# Side-chain chemistry at the interface of a minibinder with YCH1

A loop methionine presents its flexible, nonpolar side chain at the site examined here on YCH1, a CDC25-like phosphatase from Saccharomyces cerevisiae. A helical minibinder of 90 residues was modelled against this site. All structures and binding outcomes were computed predictions, not measurements.

Target sequence: MDSYSITNVKYLDPTELHRWMQEGHTTTLREPFQVVDVRGSDYMGGHIKDGWHYAYSRLKQDPEYLRELKHRLLEKQADGRGALNVIFHCMLSQQRGPSAAMLLLRSLDTAELSRCRLWVLRGGFSRWQSVYGDDESVTAGYLPDLWR

Starting binder: SEEERRRRLEEKAKELKEIFRRYFMKENPDADEEDFEEFFKEMLKLMKAKDEKAAVKLAKKYGVSLYKIFLEAQDIFDDNGDEVIDILLQ

Computed backbone of the complex, before any changes:
């Protein structure tokens, strides 16, 4: 059970995350979830409501920062029911989002791995804002003129 | 090496500036280099200060799309965006 591979990280469509946000939990297992936005200097023009901001470049370079994220996630998991569903994303979720998910995955021991489910938001914030940017219940600080 | 890393950052800074210049000049064909330099310095200051509303407003004033710039400069923002902005503000 110590396998650490890309198959431990799944993709999540924006419509499903929107559903989780409306319901307050994941659909099937009714588990908590947490969005982690890993954009750097392109962290502009809005973000998913209640998401945490942990720039990938710093997660990659600073082991203390990665440990901070990990411990904060595990604390949130311990305060909830079931596993914590962690959803990483960047602008497009093509490079930084998946890489951040793998960084966290490799930092988890066997017991910790069972406490988390790792996801990447398909299409990143670019796709999210195109569908849900104007929805203030799930998008904060939206600046539509940035995206035109 | 640290020298090699600095050289790569300077190359990325030049690339980012040229990307901004192309979008600026395309939308402002009567502008000269001084006009671009003024726009670019102010844009970088606003991005550094994280004044998103002011940055978007300035870009809109000159018809420049920040989203298209982020897309074209994806490699820069993936690894080095803050450092590159710092070099350009020196």

That methionine, target M44, initially lay against binder M47, E52 and F70. On one side, binder helices 3 and 4 met target L143 to R148. On the other, binder F77 rested on target S41 and D42, and binder D78 formed a salt bridge with target R96. Each round applied substitutions to the baseline, the best binder so far, and was compared with it.

## The methionine loop and the target's C-terminal segment

In round 1, K60L+Y67K+Q74N+I87Y increased predicted affinity and became the baseline. Binder L60 still touched target D145, without the former salt bridge. Binder K67 gave up tyrosine's hydrogen bond to target S126 but preserved the main-chain bond to target L146. Binder N74 settled against target L92, which glutamine had only grazed, while Y87 stayed outside the interface. Binder D82 also gained hydrogen bonds to target S41. The gains may have outweighed the losses, but no substitution was isolated.

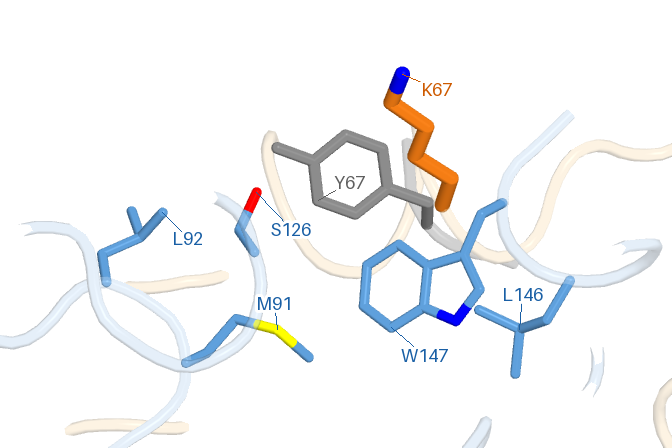
Y67K, with the old side chain gray, the new one orange, and target residues including S126, L146 and W147 blue. These views use one predicted model apiece and draw its polar contacts as dashes; the discussion ignores those that don't recur across predictions.

Round 2, M47N+A55L, left predicted affinity about level and was not retained. Both positions went from marginal contact to packing against target M44, and the asparagine hydrogen-bonded to the target S41 backbone. Binder F70 lost its contact with that methionine, so one interaction may simply have displaced another.

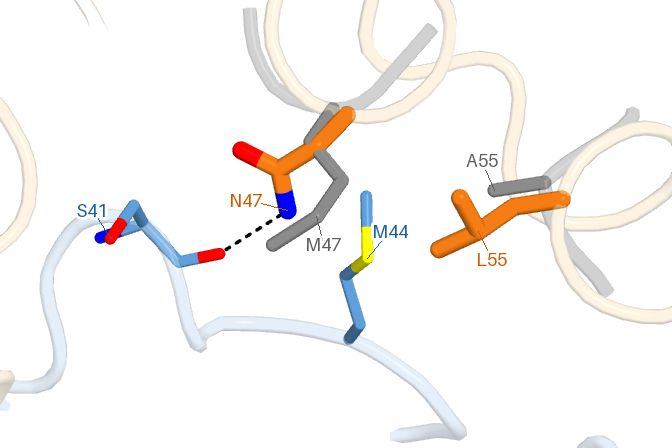
M47N+A55L beside target S41 and M44.

With E52A+L60K+K67Y, round 3 scored below the baseline. The two reversions restored the salt bridge to target D145 and the hydrogen bond to target S126, but placed binder K60 near the like charge of target R148. Alanine lost glutamate's hydrogen bond to the target G45 backbone. Either the repulsion or the missing bond could have contributed.

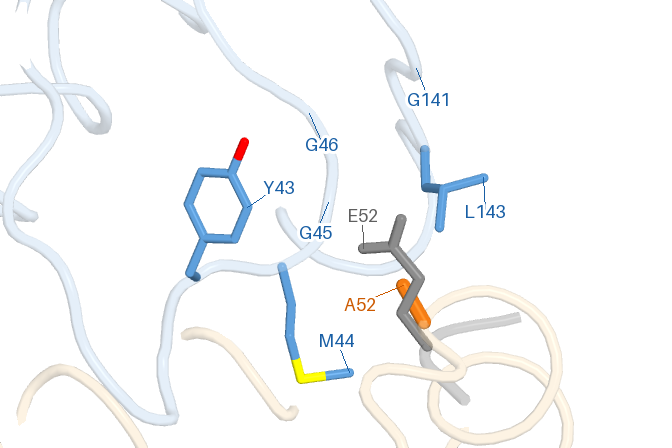
E52A near target M44, G45 and L143.

E15R+A31L+V56T, in round 4, was predicted to be tolerated but was not adopted. Binder positions 15 and 31 made no lasting target contact. Threonine, similar in shape to valine, maintained the packing against target D145 and L146.

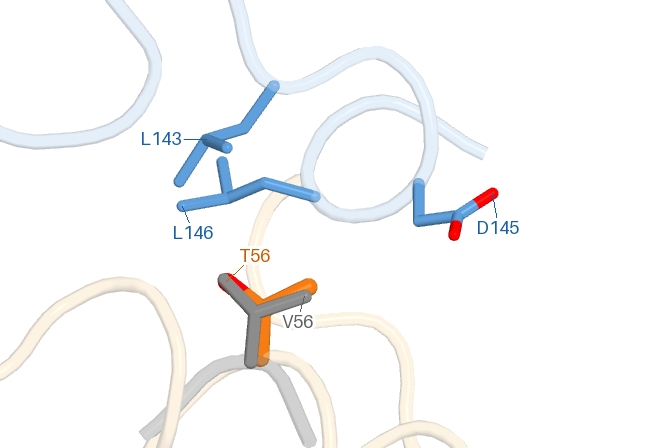
V56T beside target L143, D145 and L146.

Round 5 introduced E18A+V84A, which scored slightly above the baseline and was carried forward. Neither position engaged the target before or after, although hydrogen bonds appeared from binder N74 to target R96 and from binder E83 to target Q61. Alanine favors helices, so a small indirect adjustment was plausible.

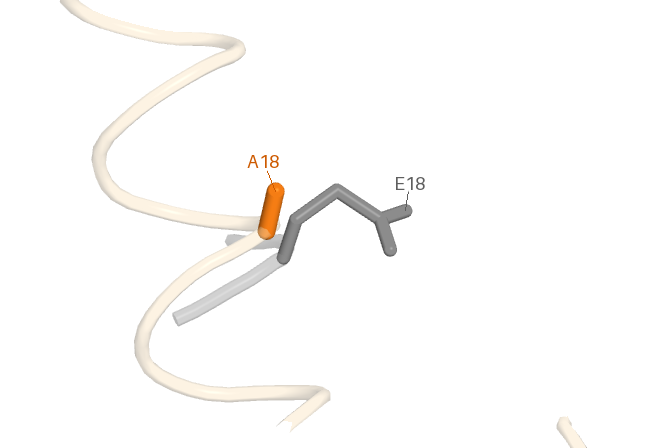
E18A, with no target residue close enough to be drawn.

For E37D+V56T in round 6, predicted affinity fell. Binder position 37 remained outside the interface, and threonine again reproduced valine's contacts, leaving the decline unexplained. Since V56T had been tolerated in round 4, aspartate's weaker helix propensity was one possible cause.

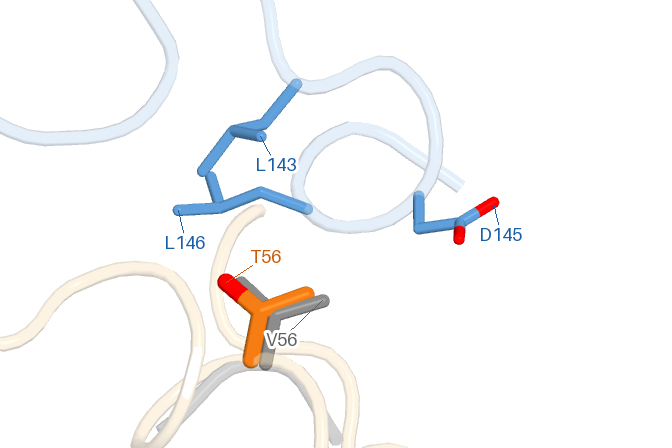
V56T with target L143, D145 and L146.

The round 7 design, K50G+E52S+D79E, was predicted to bind more tightly and became the baseline. Serine kept the hydrogen bond to target G45 and the packing on target M44, while releasing target L143. Two previously uninvolved binder positions approached: G50 brushed target M44, and the E79 backbone hydrogen-bonded to target K60. Binder M47 and A55 also closed against target M44, and binder K67 bonded to the target W147 backbone. Smaller residues may have allowed a closer fit around the methionine, though their separate effects were unresolved.

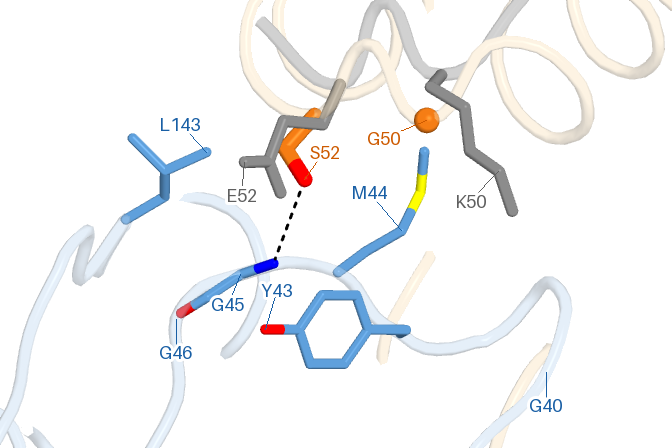
E52S+K50G near target Y43, M44, G45 and L143.

In round 8, S52D+K67F scored alongside the baseline, which stayed in place. Aspartate preserved the bond to target G45 and reached target L143. Phenylalanine retained lysine's packing and its main-chain bond to target L146, but not the bond to target W147. Both positions appeared to accept some variety.

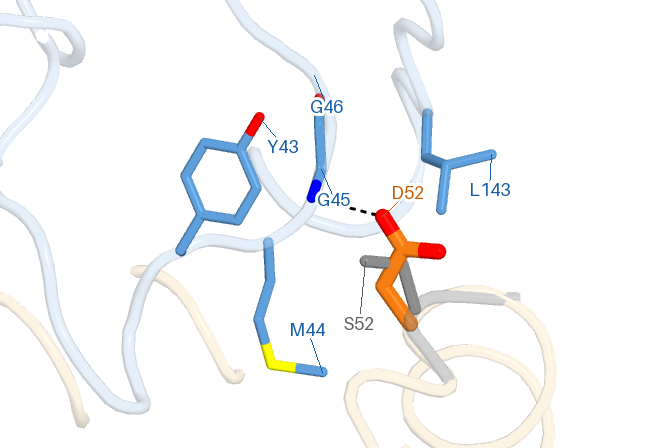
S52D near target M44, G45 and L143.

## The serine patch and the flanking contacts

Round 9 tested D82Y+E83Y, and predicted affinity decreased sharply. Binder D82 had hydrogen-bonded to target S57 and to both the side chain and backbone of target S41. Tyrosine replaced these bonds with packing on target G40, S41 and A55. Binder Y83 still bonded to target Q61, but binder S52 lost its bond to target G45. A compact carboxylate probably suited the serines better than a ring, although the two substitutions were not separated.

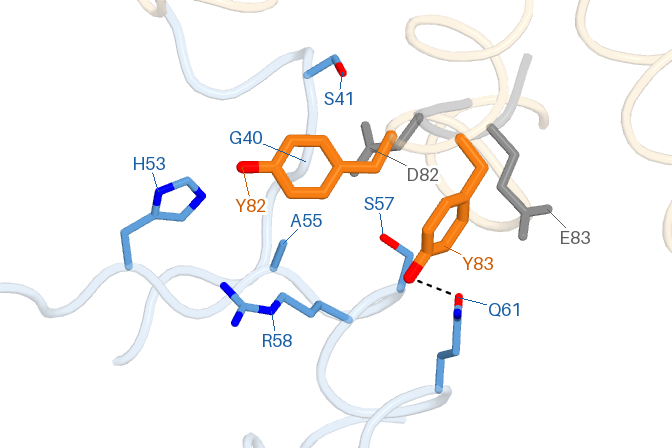
D82Y+E83Y among target G40, S41, A55, S57 and Q61.

K67Y+F77M was predicted to be neutral in round 10 and was not kept. Tyrosine recovered the hydrogen bond to target S126 while losing that to target W147. Methionine lay against target S41 and D42 as phenylalanine had, suggesting that nonpolar bulk could serve there without an aromatic ring.

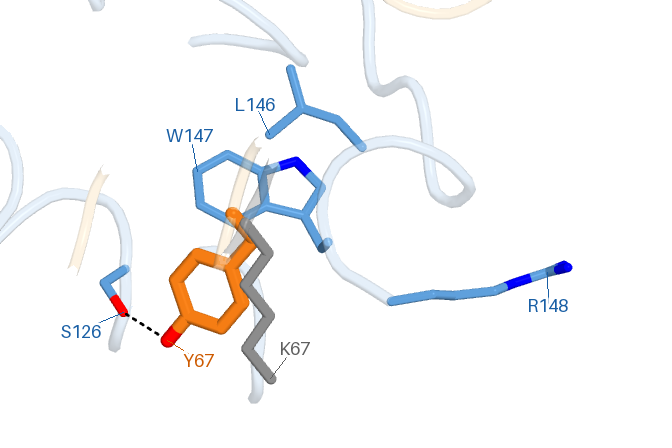
K67Y beside target S126, L146, W147 and R148.

After S52Y+K53L+K67M in round 11, the design was predicted to bind far more weakly. Tyrosine packed against target Y43 and M44 without serine's bond to target G45, and leucine lost lysine's contact with target L143. Binder M67 kept the main-chain bond to target L146, lost that to target W147 and reached target M44 and G45. Binder V56 and L60 both left target D145, suggesting that helix 3 had shifted.

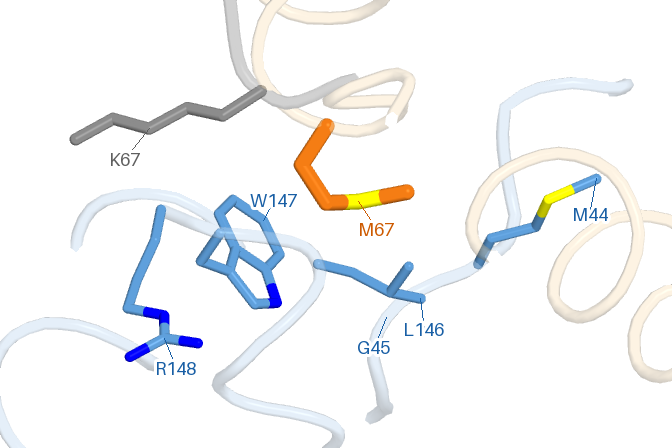
K67M among target M44, G45, L146 and W147.

Round 12, K53M+V56L, produced no clear change in predicted affinity, and the baseline stood. Methionine largely withdrew from target L143, while the larger leucine reached it and still covered target D145 and L146. One position may have compensated for the other.

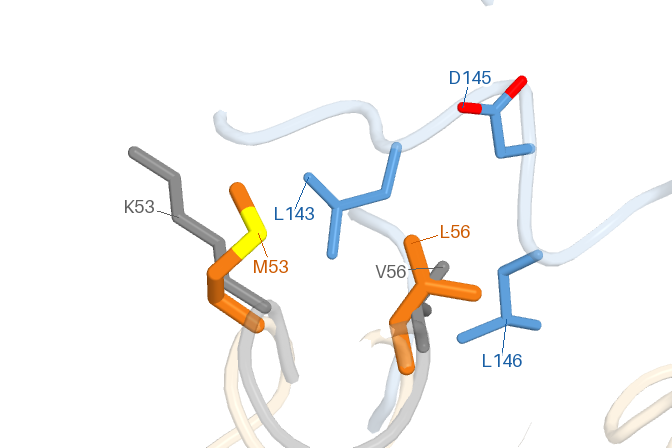
V56L+K53M beside target L143, D145 and L146.

## Helix 4 and the surface around target R96

In round 13, M47E+F77N was predicted to be strongly damaging. Glutamate kept methionine's contacts with target S41 and M44, but introduced charge beside a nonpolar side chain. Asparagine exchanged phenylalanine's packing for hydrogen bonds to target S41 and D42, while binder S52 and K67 lost their bonds to the target backbone. The new polar contacts may not have repaid the cost of shedding water.

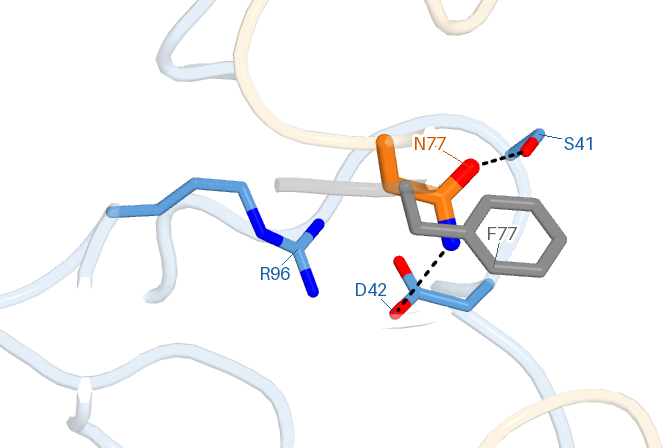
F77N near target S41, D42 and R96.

Round 14 combined K67L+F77D+D78W and scored far below the baseline. Binder D77 left target S41 and D42 to hydrogen-bond with target Q95, while W78 lay on target S41, abandoning the salt bridge to target R96. Binder L67 retained only packing on target W147. Both ends of the interface were disturbed, so no single cause could be assigned.

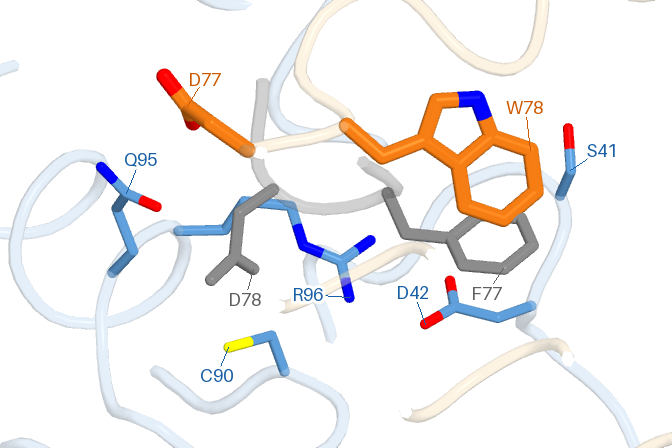
D78W+F77D near target S41, D42, Q95 and R96.

With G50L+F77D+D78W+D82F in round 15, predicted affinity fell steeply. Binder L50 reached target S41 and Y43, and W78 spread across target Y56, Q95, R96 and S99. Binder D77 took over the salt bridge to target R96 but sat near the negative charge of target D42. Binder F82 lacked aspartate's hydrogen bonds to the target serines. Added bulk apparently did not make up for poorer polar matching.

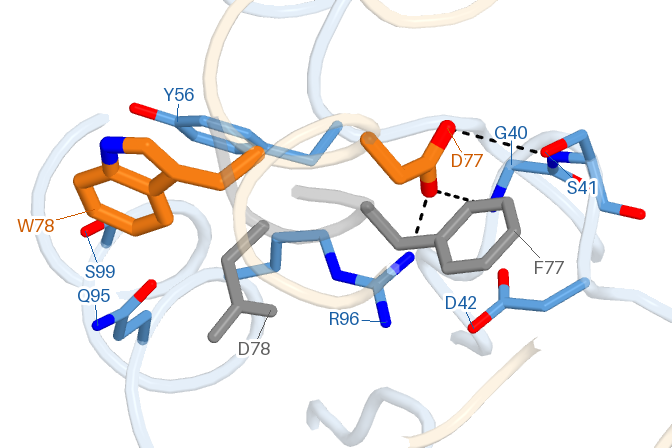
F77D+D78W among target S41, D42, Y56, Q95 and R96.

L66A+F77G+D78Y, in round 16, was predicted to bind much more weakly. Alanine still touched target L146, but glycine left target S41 and D42 without phenylalanine's packing and may have loosened the helix. Tyrosine contacted target Y56, Q95 and R96 without a salt bridge. Binder M47 and A55 also lost contact with target M44.

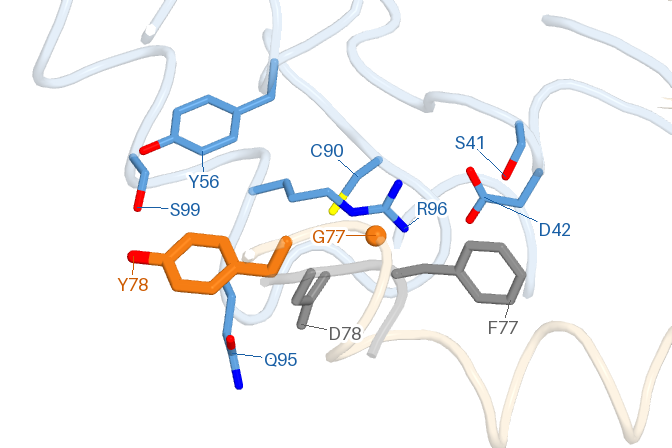
D78Y+F77G near target S41, D42, Y56, Q95 and R96.

## The interface as a whole

The best design was that of round 7, which scored far above the start and had a confidently predicted interface. It carried E18A+K50G+E52S+K60L+Y67K+Q74N+D79E+V84A+I87Y.

Final binder: SEEERRRRLEEKAKELKAIFRRYFMKENPDADEEDFEEFFKEMLKLMKAGDSKAAVKLALKYGVSLKKIFLEANDIFDENGDEAIDYLLQ

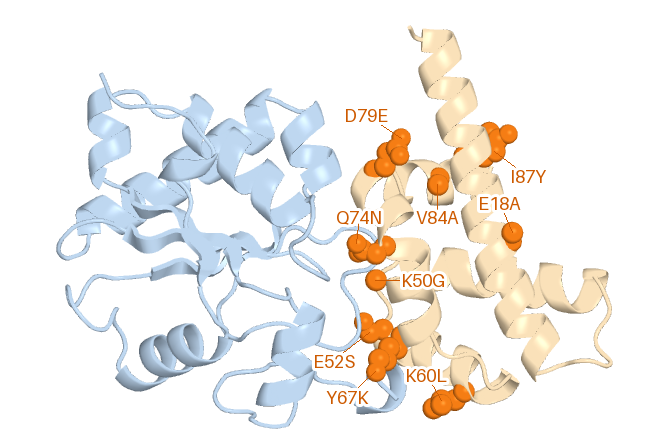
The final complex, with the target pale blue, the binder pale orange and side chains differing from the start as orange spheres.

The predictions favored nonpolar packing bordered by well-placed polar groups. Binder M47, A55 and F70 surrounded target M44, while binder V56, L66 and F70 covered target L146. The preferred binder had a sizeable nonpolar residue at 77 (phenylalanine or methionine), aspartate at 78 facing target R96, and aspartate at 82 bridging target S41 and S57. Binder position 52 suited a side chain able to hydrogen-bond with the target G45 backbone, such as serine or aspartate. Binder position 67 bonded through its main chain and accepted lysine, phenylalanine or tyrosine.

The predictions disfavored designs with asparagine, aspartate or glycine at binder position 77, aromatic rings at 78 or 82, and alanine or tyrosine at 52. Each of these substitutions arrived with others, so their individual penalties remained inferences.